Side-chain swaps in a nanobody against an anti-sigma factor antagonist

The starting design is a nanobody modelled against an anti-sigma factor antagonist from Planctomycetota.

Target sequence: MTERQHIVVTIIGELANVRFVDKRITDSANIEDLGEELFSLVTQDRMKHILLNFLGVEFMSSAALNKLITLDKKVKEVGGILRLCCLKDEIMEVFVLTRLNRVFDIRKTEAEALRAFGAES

Starting nanobody: QVQLQESGGGLVQAGGSLRLSCAGSGRTSSILAMAWFRQAPGKEREFVSSIILEAGLPVYRDSVKGRFTIARDNAANAVYLQMNSLKPEDTAVYYCAAFDLGYFKHYWGQGTQVTVSS

Structure prediction before any mutation:
């Protein structure tokens, strides 16, 4: 398995708990690699439950958001669940205003997200 | 900064159609999404539709789904709202908005009046 450069994954039972290495998810060359790493959780690791923890992420480009939308589709295709947590307040405000919070299941904290998956935090 | 210019509003009979346009100018490279909101007299401003610019993903208020279509022009930071099967309830001032993650800024146009007569 190729080592992932842009995410750190911790397996908790059936859940892939994902942290991002970079504070700013903006580099176009890195966005394709990030996308492939995220998609491999479903296509290679066969994970159905994925938590993306954005703690420490200060900025996310529209291109990165496109990769998250694609990941959500892939997870749904296999009957899985994708949740996001710990979005910086300023990013979350944009999600609410654009109604992206209706597209993604977003929890404020990791503990809340883990409880939603039925795991104790 | 970003400046937004709306156009296309007007008076139309119920069942008719209008197309609203919103063009952005200025520093637009970090705009994540553009949206339409509307406000009728005595009511709160309400969400109508949004589009994520890179993904092309539209989101609609339930009451306009199937009647309104939001679309973008990749050659410009512009969005359109095609409004079909208009009802008197759609009468409002329609505002274009743009959301910038690079500076955490929200930009709003001055609004365009849409009036649907019965």
């Amino acid at each position: 398995m190729t080592e992932r450069q842009h995410i750190v994954v911790t397996i908790i039972g059936e859940l892939a708990n994902v942290r991002f290495v970079d504070k700013r998810i903006t580099d176009s060359a890195n966005i394709e690699d990030l996308g492939e790493e995220l998609f491999s959780l479903v296509t290679q690791d066969r994970m159905k439950h994925i938590l993306l923890n954005f703690l420490g992420v200060e900025f996310m480009s529209s291109a990165a958001l496109n990769k998250l939308i694609t990941l959500d589709k892939k997870v749904k295709e296999v009957g899985g669940i994708l949740r996001l947590c710990c979005l910086k307040d300023e990013i979350m405000e944009v999600f609410v205003l654009t109604r992206l919070n209706r597209v993604f299941d977003i929890r404020k904290t990791e503990a809340e997200a883990l409880r939603a998956f039925g795991a104790e935090s | 900064q970003v400046q937004l210019q709306e156009s296309g509003g007007g008076l139309v009979q119920a069942g008719g159609s209008l197309r609203l346009s919103c063009a952005g100018s200025g520093r637009t490279s970090s705009i994540l999404a553009m949206a339409w909101f509307r406000q009728a007299p005595g009511k709160e401003r309400e969400f109508v539709s949004s589009i994520i610019l890179e993904a092309g993903l539209p989101v609609y208020r339930d009451s306009v789904k199937g009647r309104f279509t939001i679309a973008r022009d990749n050659a410009a930071n512009a969005v359109y709202l095609q409004m079909n099967s208009l009802k008197p309830e759609d009468t409002a001032v329609y505002y274009c908005a743009a959301f910038d993650l690079g500076y955490f800024k929200h930009y709003w146009g001055q609004g365009t009046q849409v009036t649907v007569s019965s």

Numbering runs sequentially along each chain, not by an antibody scheme. The nanobody's CDR1 sets L32 against target S62 and L65. In CDR2, S50 hydrogen-bonds to the backbone of target T98, while I52 and L57 cover target L65, I69, L100 and V103. CDR3 lies along the target helix bearing E90, I91, E93, V94 and L97, and framework residues reach target R99 and R102.

All structures and binding outcomes here are computed, not measured. Each trial alters the parent sequence, meaning the best nanobody so far.

1. How does G102A change predicted binding? It leaves binding about as is. Glycine at this CDR3 position only grazes target F59, and alanine does the same, so the added methyl group seems to find little to hold.

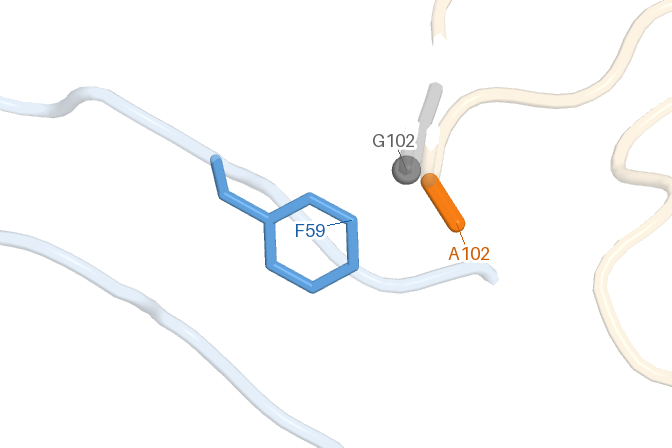
G102A beside target F59, with the old side chain gray, the new one orange and target residues blue. The close-ups each come from a single predicted structure, whose polar contacts are dashed; the description keeps to bonds found in a majority of the models.

2. Does the F104H variant show enhanced predicted affinity? No, it is comparable. Histidine rests against target E90 as phenylalanine does, and framework F37 picks up target L97. This CDR3 site apparently accepts a more polar ring.

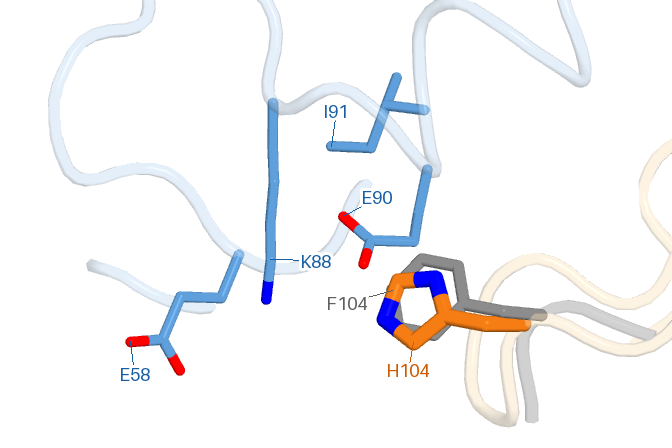
F104H with target E58, K88, E90 and I91.

3. Could S50L weaken the modelled interaction? Yes, severely, and the model no longer places the nanobody reliably. The parent's CDR2 serine sits against target T98 and hydrogen-bonds to its backbone. Leucine has no hydroxyl for that bond and is probably too bulky for the space.

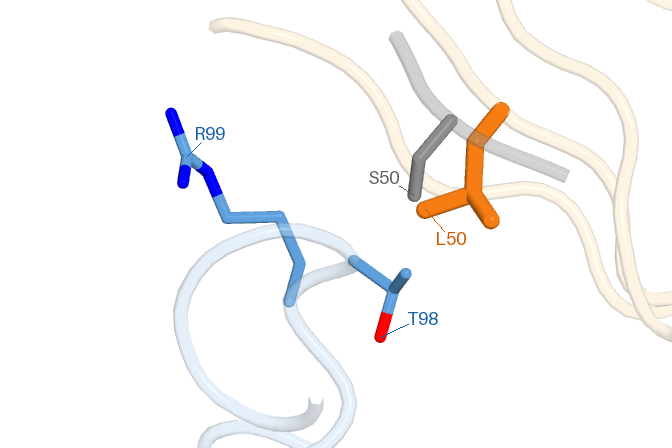
S50L with target T98 and R99.

4. In the model, does L32S+S50Q+F104Y tighten or loosen the complex? It loosens it greatly, leaving no dependable pose. The swaps replace the nanobody's contacts with target S62 and L65, T98, and E90, respectively. Enlarging position 50 is again a suspect, even with a polar residue, but this trial cannot isolate it.

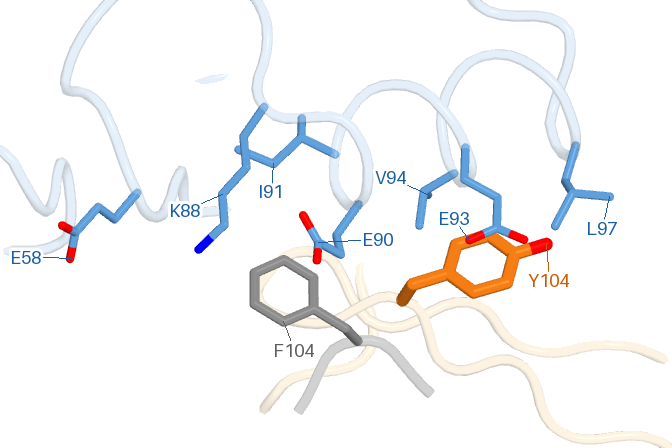
F104Y, laid onto the earlier design's pose, near target K88, E90 and I91.

5. Does E54Q compromise predicted binding? No, it roughly matches the parent sequence. Glutamate in CDR2 simply leans on target S62, whereas glutamine, whose amide can donate hydrogen bonds, bonds to S62 and the backbone of target A63. The new bonds bring no clear gain.

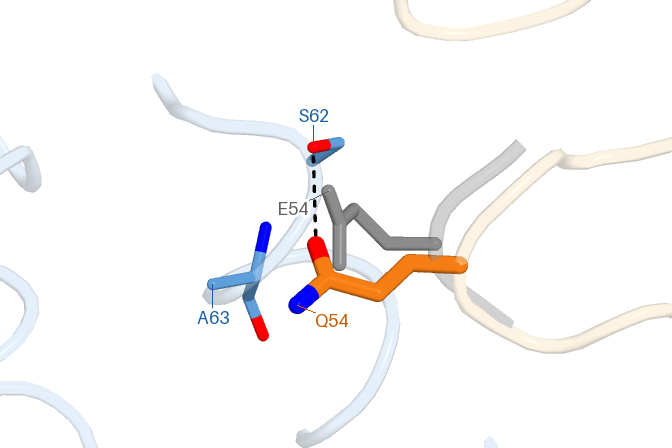
E54Q with target S62 and A63.

6. Does E54Y+L57I raise, lower or preserve predicted binding? It lowers it, and the pose becomes uncertain. The parent's E54 meets target S62, and its L57 meets target I69 and V103. A large ring or a branch nearer the backbone might disturb the fit of CDR2, but neither is tested alone.

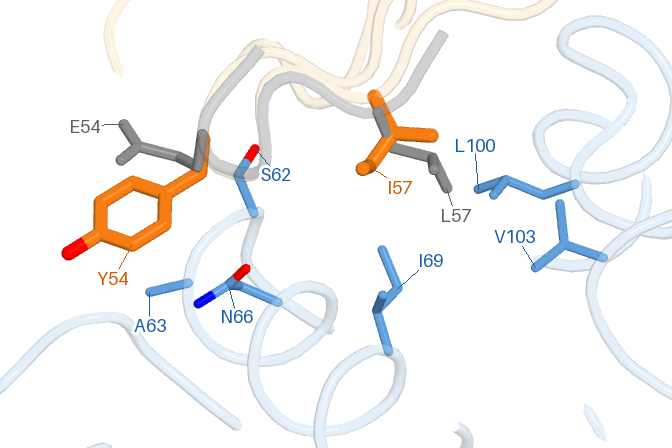
E54Y+L57I with target S62, N66, I69 and V103.

7. What does E54Q+G102A+F104G do to modelled binding? It changes little. Q54 now only skims target S62 and N66, A102 brushes target F59 and M60, and G104 gives up the contact with target E90. The ring at 104 thus seems dispensable in this setting.

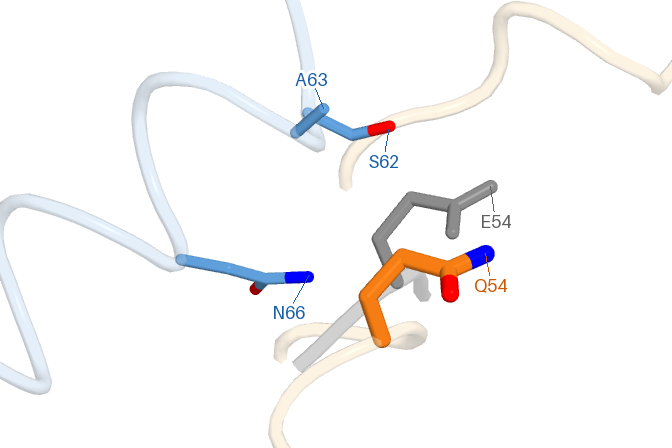
E54Q with target S62, A63 and N66.

8. Is L32A+E54Q+F104H predicted to enhance affinity? Yes, and it becomes the parent sequence. A32 keeps target S62 but releases L65, which the nanobody's L101 now reaches. Q54 hydrogen-bonds to target S62 and touches N66, while H104 adds target K88 to E90. Nanobody I52 also gains target I69, and F37 gains L97. Since E54Q and F104H are each neutral alone, trimming L32 may let the loops settle, or the swaps may act together.

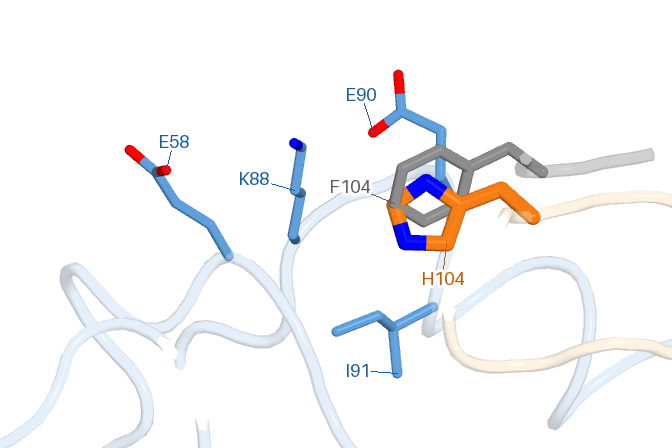
F104H with target E58, K88, E90 and I91.

9. Could I52N+Q54D+A55G weaken the predicted interaction? Yes, drastically, with no trustworthy placement remaining. In the parent's CDR2, I52 covers target L65, I69 and L100, Q54 bonds to target S62, and A55 touches I69. Putting polar asparagine against that hydrophobic patch is a plausible cost, as are the shorter, charged aspartate and the flexible glycine.

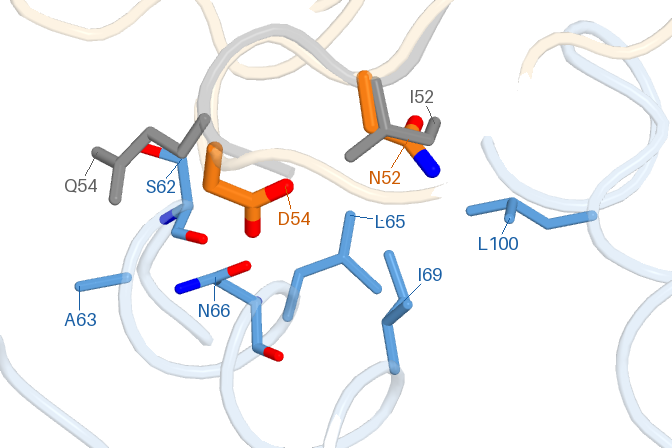
I52N+Q54D, laid onto the earlier design's pose, with target S62, L65, I69 and L100.

10. Does Q54T+F99M tighten or loosen the modelled complex? It loosens it sharply. T54 keeps target N66 but loses the bond to S62. In CDR3, the phenylalanine spans target V94, L97 and T98, while methionine retains only T98, suggesting that a broad ring suits this helix face. Nanobody Y60 and D62 also lose their hydrogen bond and salt bridge to target R102. Either swap could be responsible.

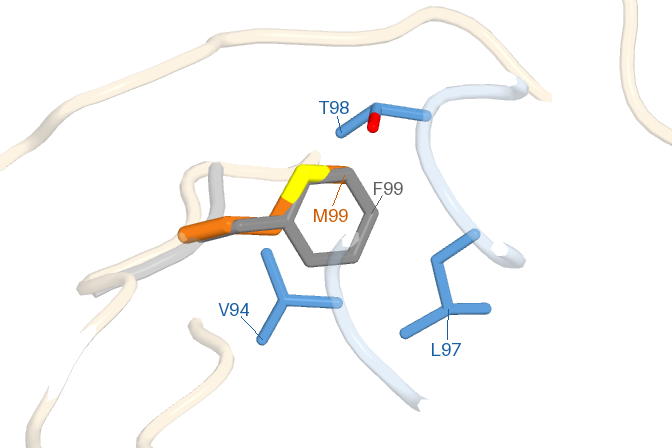
F99M with target V94, L97 and T98.

11. Does G102A+H106K compromise computed binding? No, it is an improvement, and both swaps carry forward. In CDR3, histidine at 106 lies against target E93 and L97, whereas positively charged lysine forms a salt bridge with E93. A102 goes from glancing contact to a backbone hydrogen bond with target M60, and H104 bonds to the backbone of target E58. Charge pairing is an appealing explanation, but G102A, though neutral earlier, may contribute here.

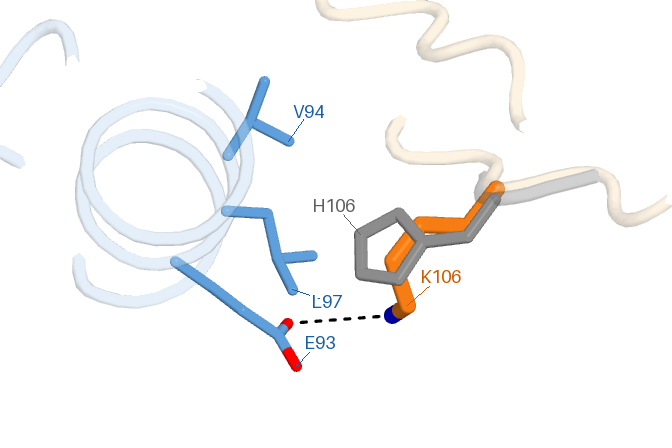
H106K with target E93, V94 and L97.

12. Is P58T expected to raise, lower or preserve binding? It raises it, giving a new parent sequence. Neither residue at this CDR2 position makes lasting contact with the target, so contacts do not explain the gain. Removing proline may relax the neighbouring backbone.

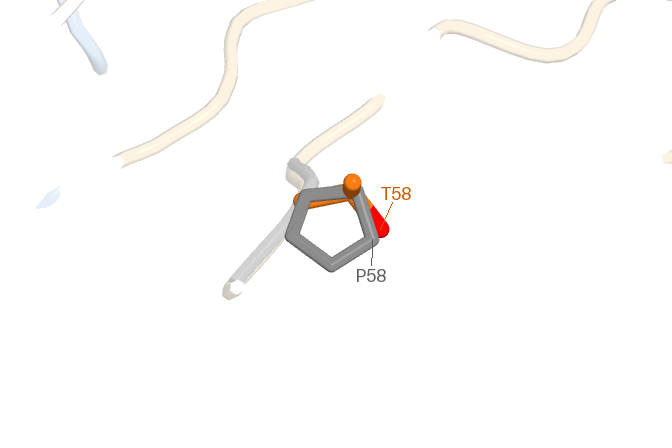
P58T, with no target residue near enough to draw.

13. How does A33I+I52A+A102W change predicted binding? It boosts it, and all three swaps are kept. In CDR1, alanine at 33 hardly reaches target T98, but isoleucine meets L65, T98 and L100. It seems to take over the hydrophobic patch from position 52, where alanine now makes only faint contact. W102 keeps the backbone bond to target M60 and spreads its large ring system across target R24, T26, F59, M60 and S61. The nanobody's L101 also gains a backbone bond to M60. No single swap can be credited.

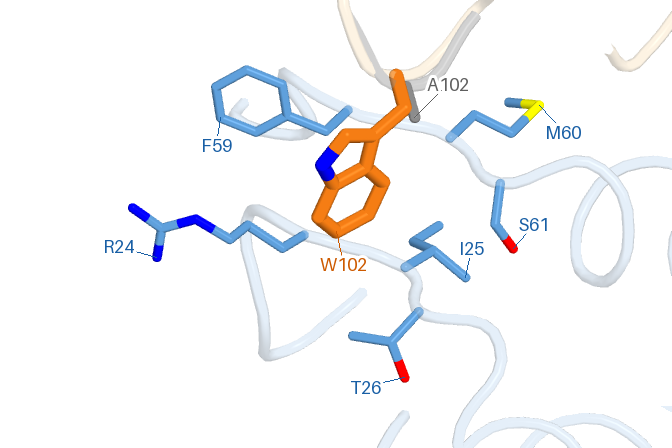
A102W with target R24, T26, F59, M60 and S61.

14. Does the A52F+A55S+W102D variant show enhanced affinity in the model? No, it is greatly diminished. D102 retains only target S61 from the tryptophan's broad footprint, and both backbone bonds to target M60 disappear. F52 reaches target L65, T98 and L100, but I33 loses L100, hinting that the two compete for space. S55 keeps target I69 but not N66, and Q54 loses its bond to target S62. Trading the ring for a small acid is a likely cost, though not isolated.

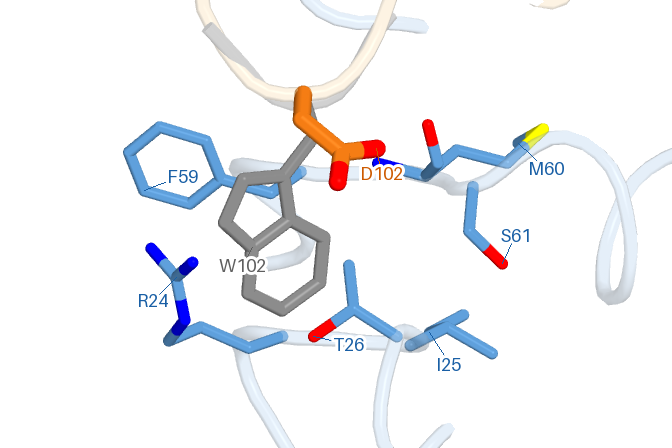
W102D with target R24, T26, F59, M60 and S61.

15. Could I33L+A55P+L57I weaken the computed interaction? Yes, it likely does. L33 and I57 keep their predecessors' target partners, but P55 loses target I69 and scarcely meets N66, while Q54 loses its bond to target S62. Proline may distort the CDR2 turn, although L57I, also present in trial 6, remains a suspect.

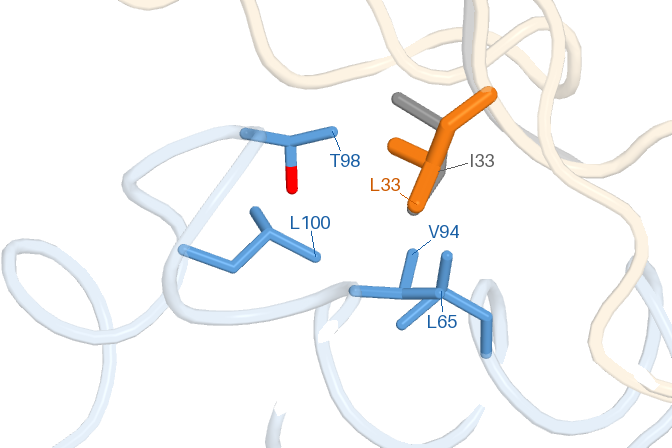
I33L with target L65, V94, T98 and L100.

16. In the model, does V59L tighten or loosen the complex? Neither, to any clear degree, so valine stays. Valine at this CDR2 position touches target R99, and the longer leucine also reaches target L100 and V103. Extra hydrophobic contact here evidently adds little.

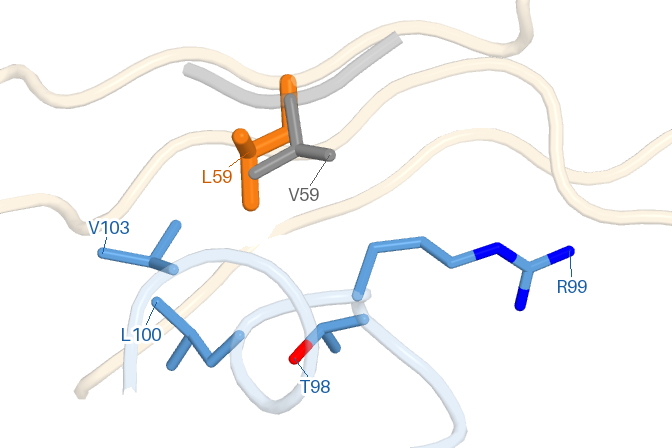
V59L with target R99, L100 and V103.

17. Does A32H+I33L+L101P compromise predicted binding? Yes, heavily. The parent's L101 lies against target M60, I91 and V94 and hydrogen-bonds to the M60 backbone. Proline, which has no backbone NH, keeps only V94. L33 preserves the isoleucine's contacts, while H32 gains a bond to target S62 as Q54 loses its own. The proline is a plausible cause, but histidine may also displace Q54.

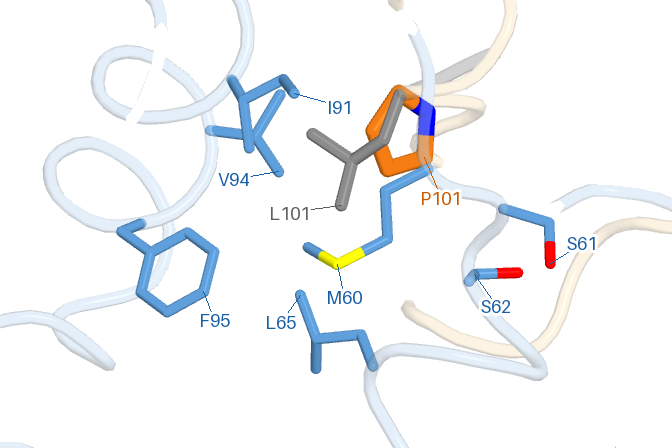
L101P with target M60, I91, V94 and F95.

The best design comes from trial 13 and is predicted to bind far better than the start, with a confidently modelled interface. It carries L32A+A33I+I52A+E54Q+P58T+G102W+F104H+H106K.

Final nanobody: QVQLQESGGGLVQAGGSLRLSCAGSGRTSSIAIMAWFRQAPGKEREFVSSIALQAGLTVYRDSVKGRFTIARDNAANAVYLQMNSLKPEDTAVYYCAAFDLWYHKKYWGQGTQVTVSS

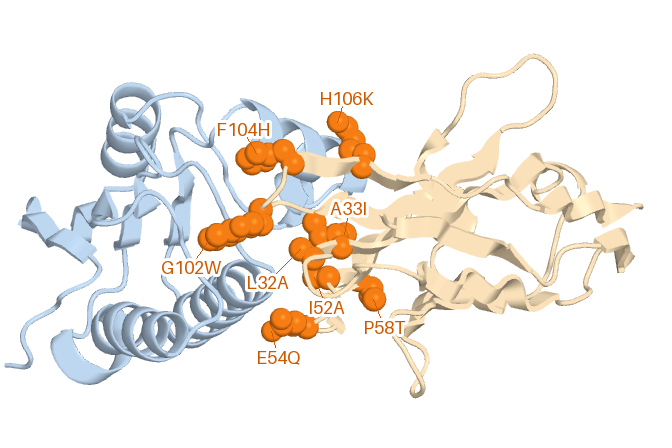
The whole final complex, with the target pale blue, the nanobody pale orange and side chains that differ from the start as orange spheres.

The predictions favor hydrophobic cover for the target's helices: nanobody I33 on L65, T98 and L100, L57 on I69 and V103, F99 on V94 and T98, and L101 on I91 and V94. They favor a large aromatic at nanobody 102, over target R24, T26 and F59, with the backbones of nanobody 101 and 102 bonding to target M60. The preferred polar partners are a small serine at 50 for the target T98 backbone, glutamine at 54 for target S62 and lysine at 106 for target E93. Alanine suits nanobody 32 and, alongside I33, 52. Threonine beats proline at 58, while 59 and 104 appear tolerant.

The clearest thing to avoid is bulk at nanobody 50. Proline at 55 or 101, aspartate at 54 or 102, asparagine at 52 and methionine at 99 also look unfavorable in the models, though each is seen only in combination with other swaps.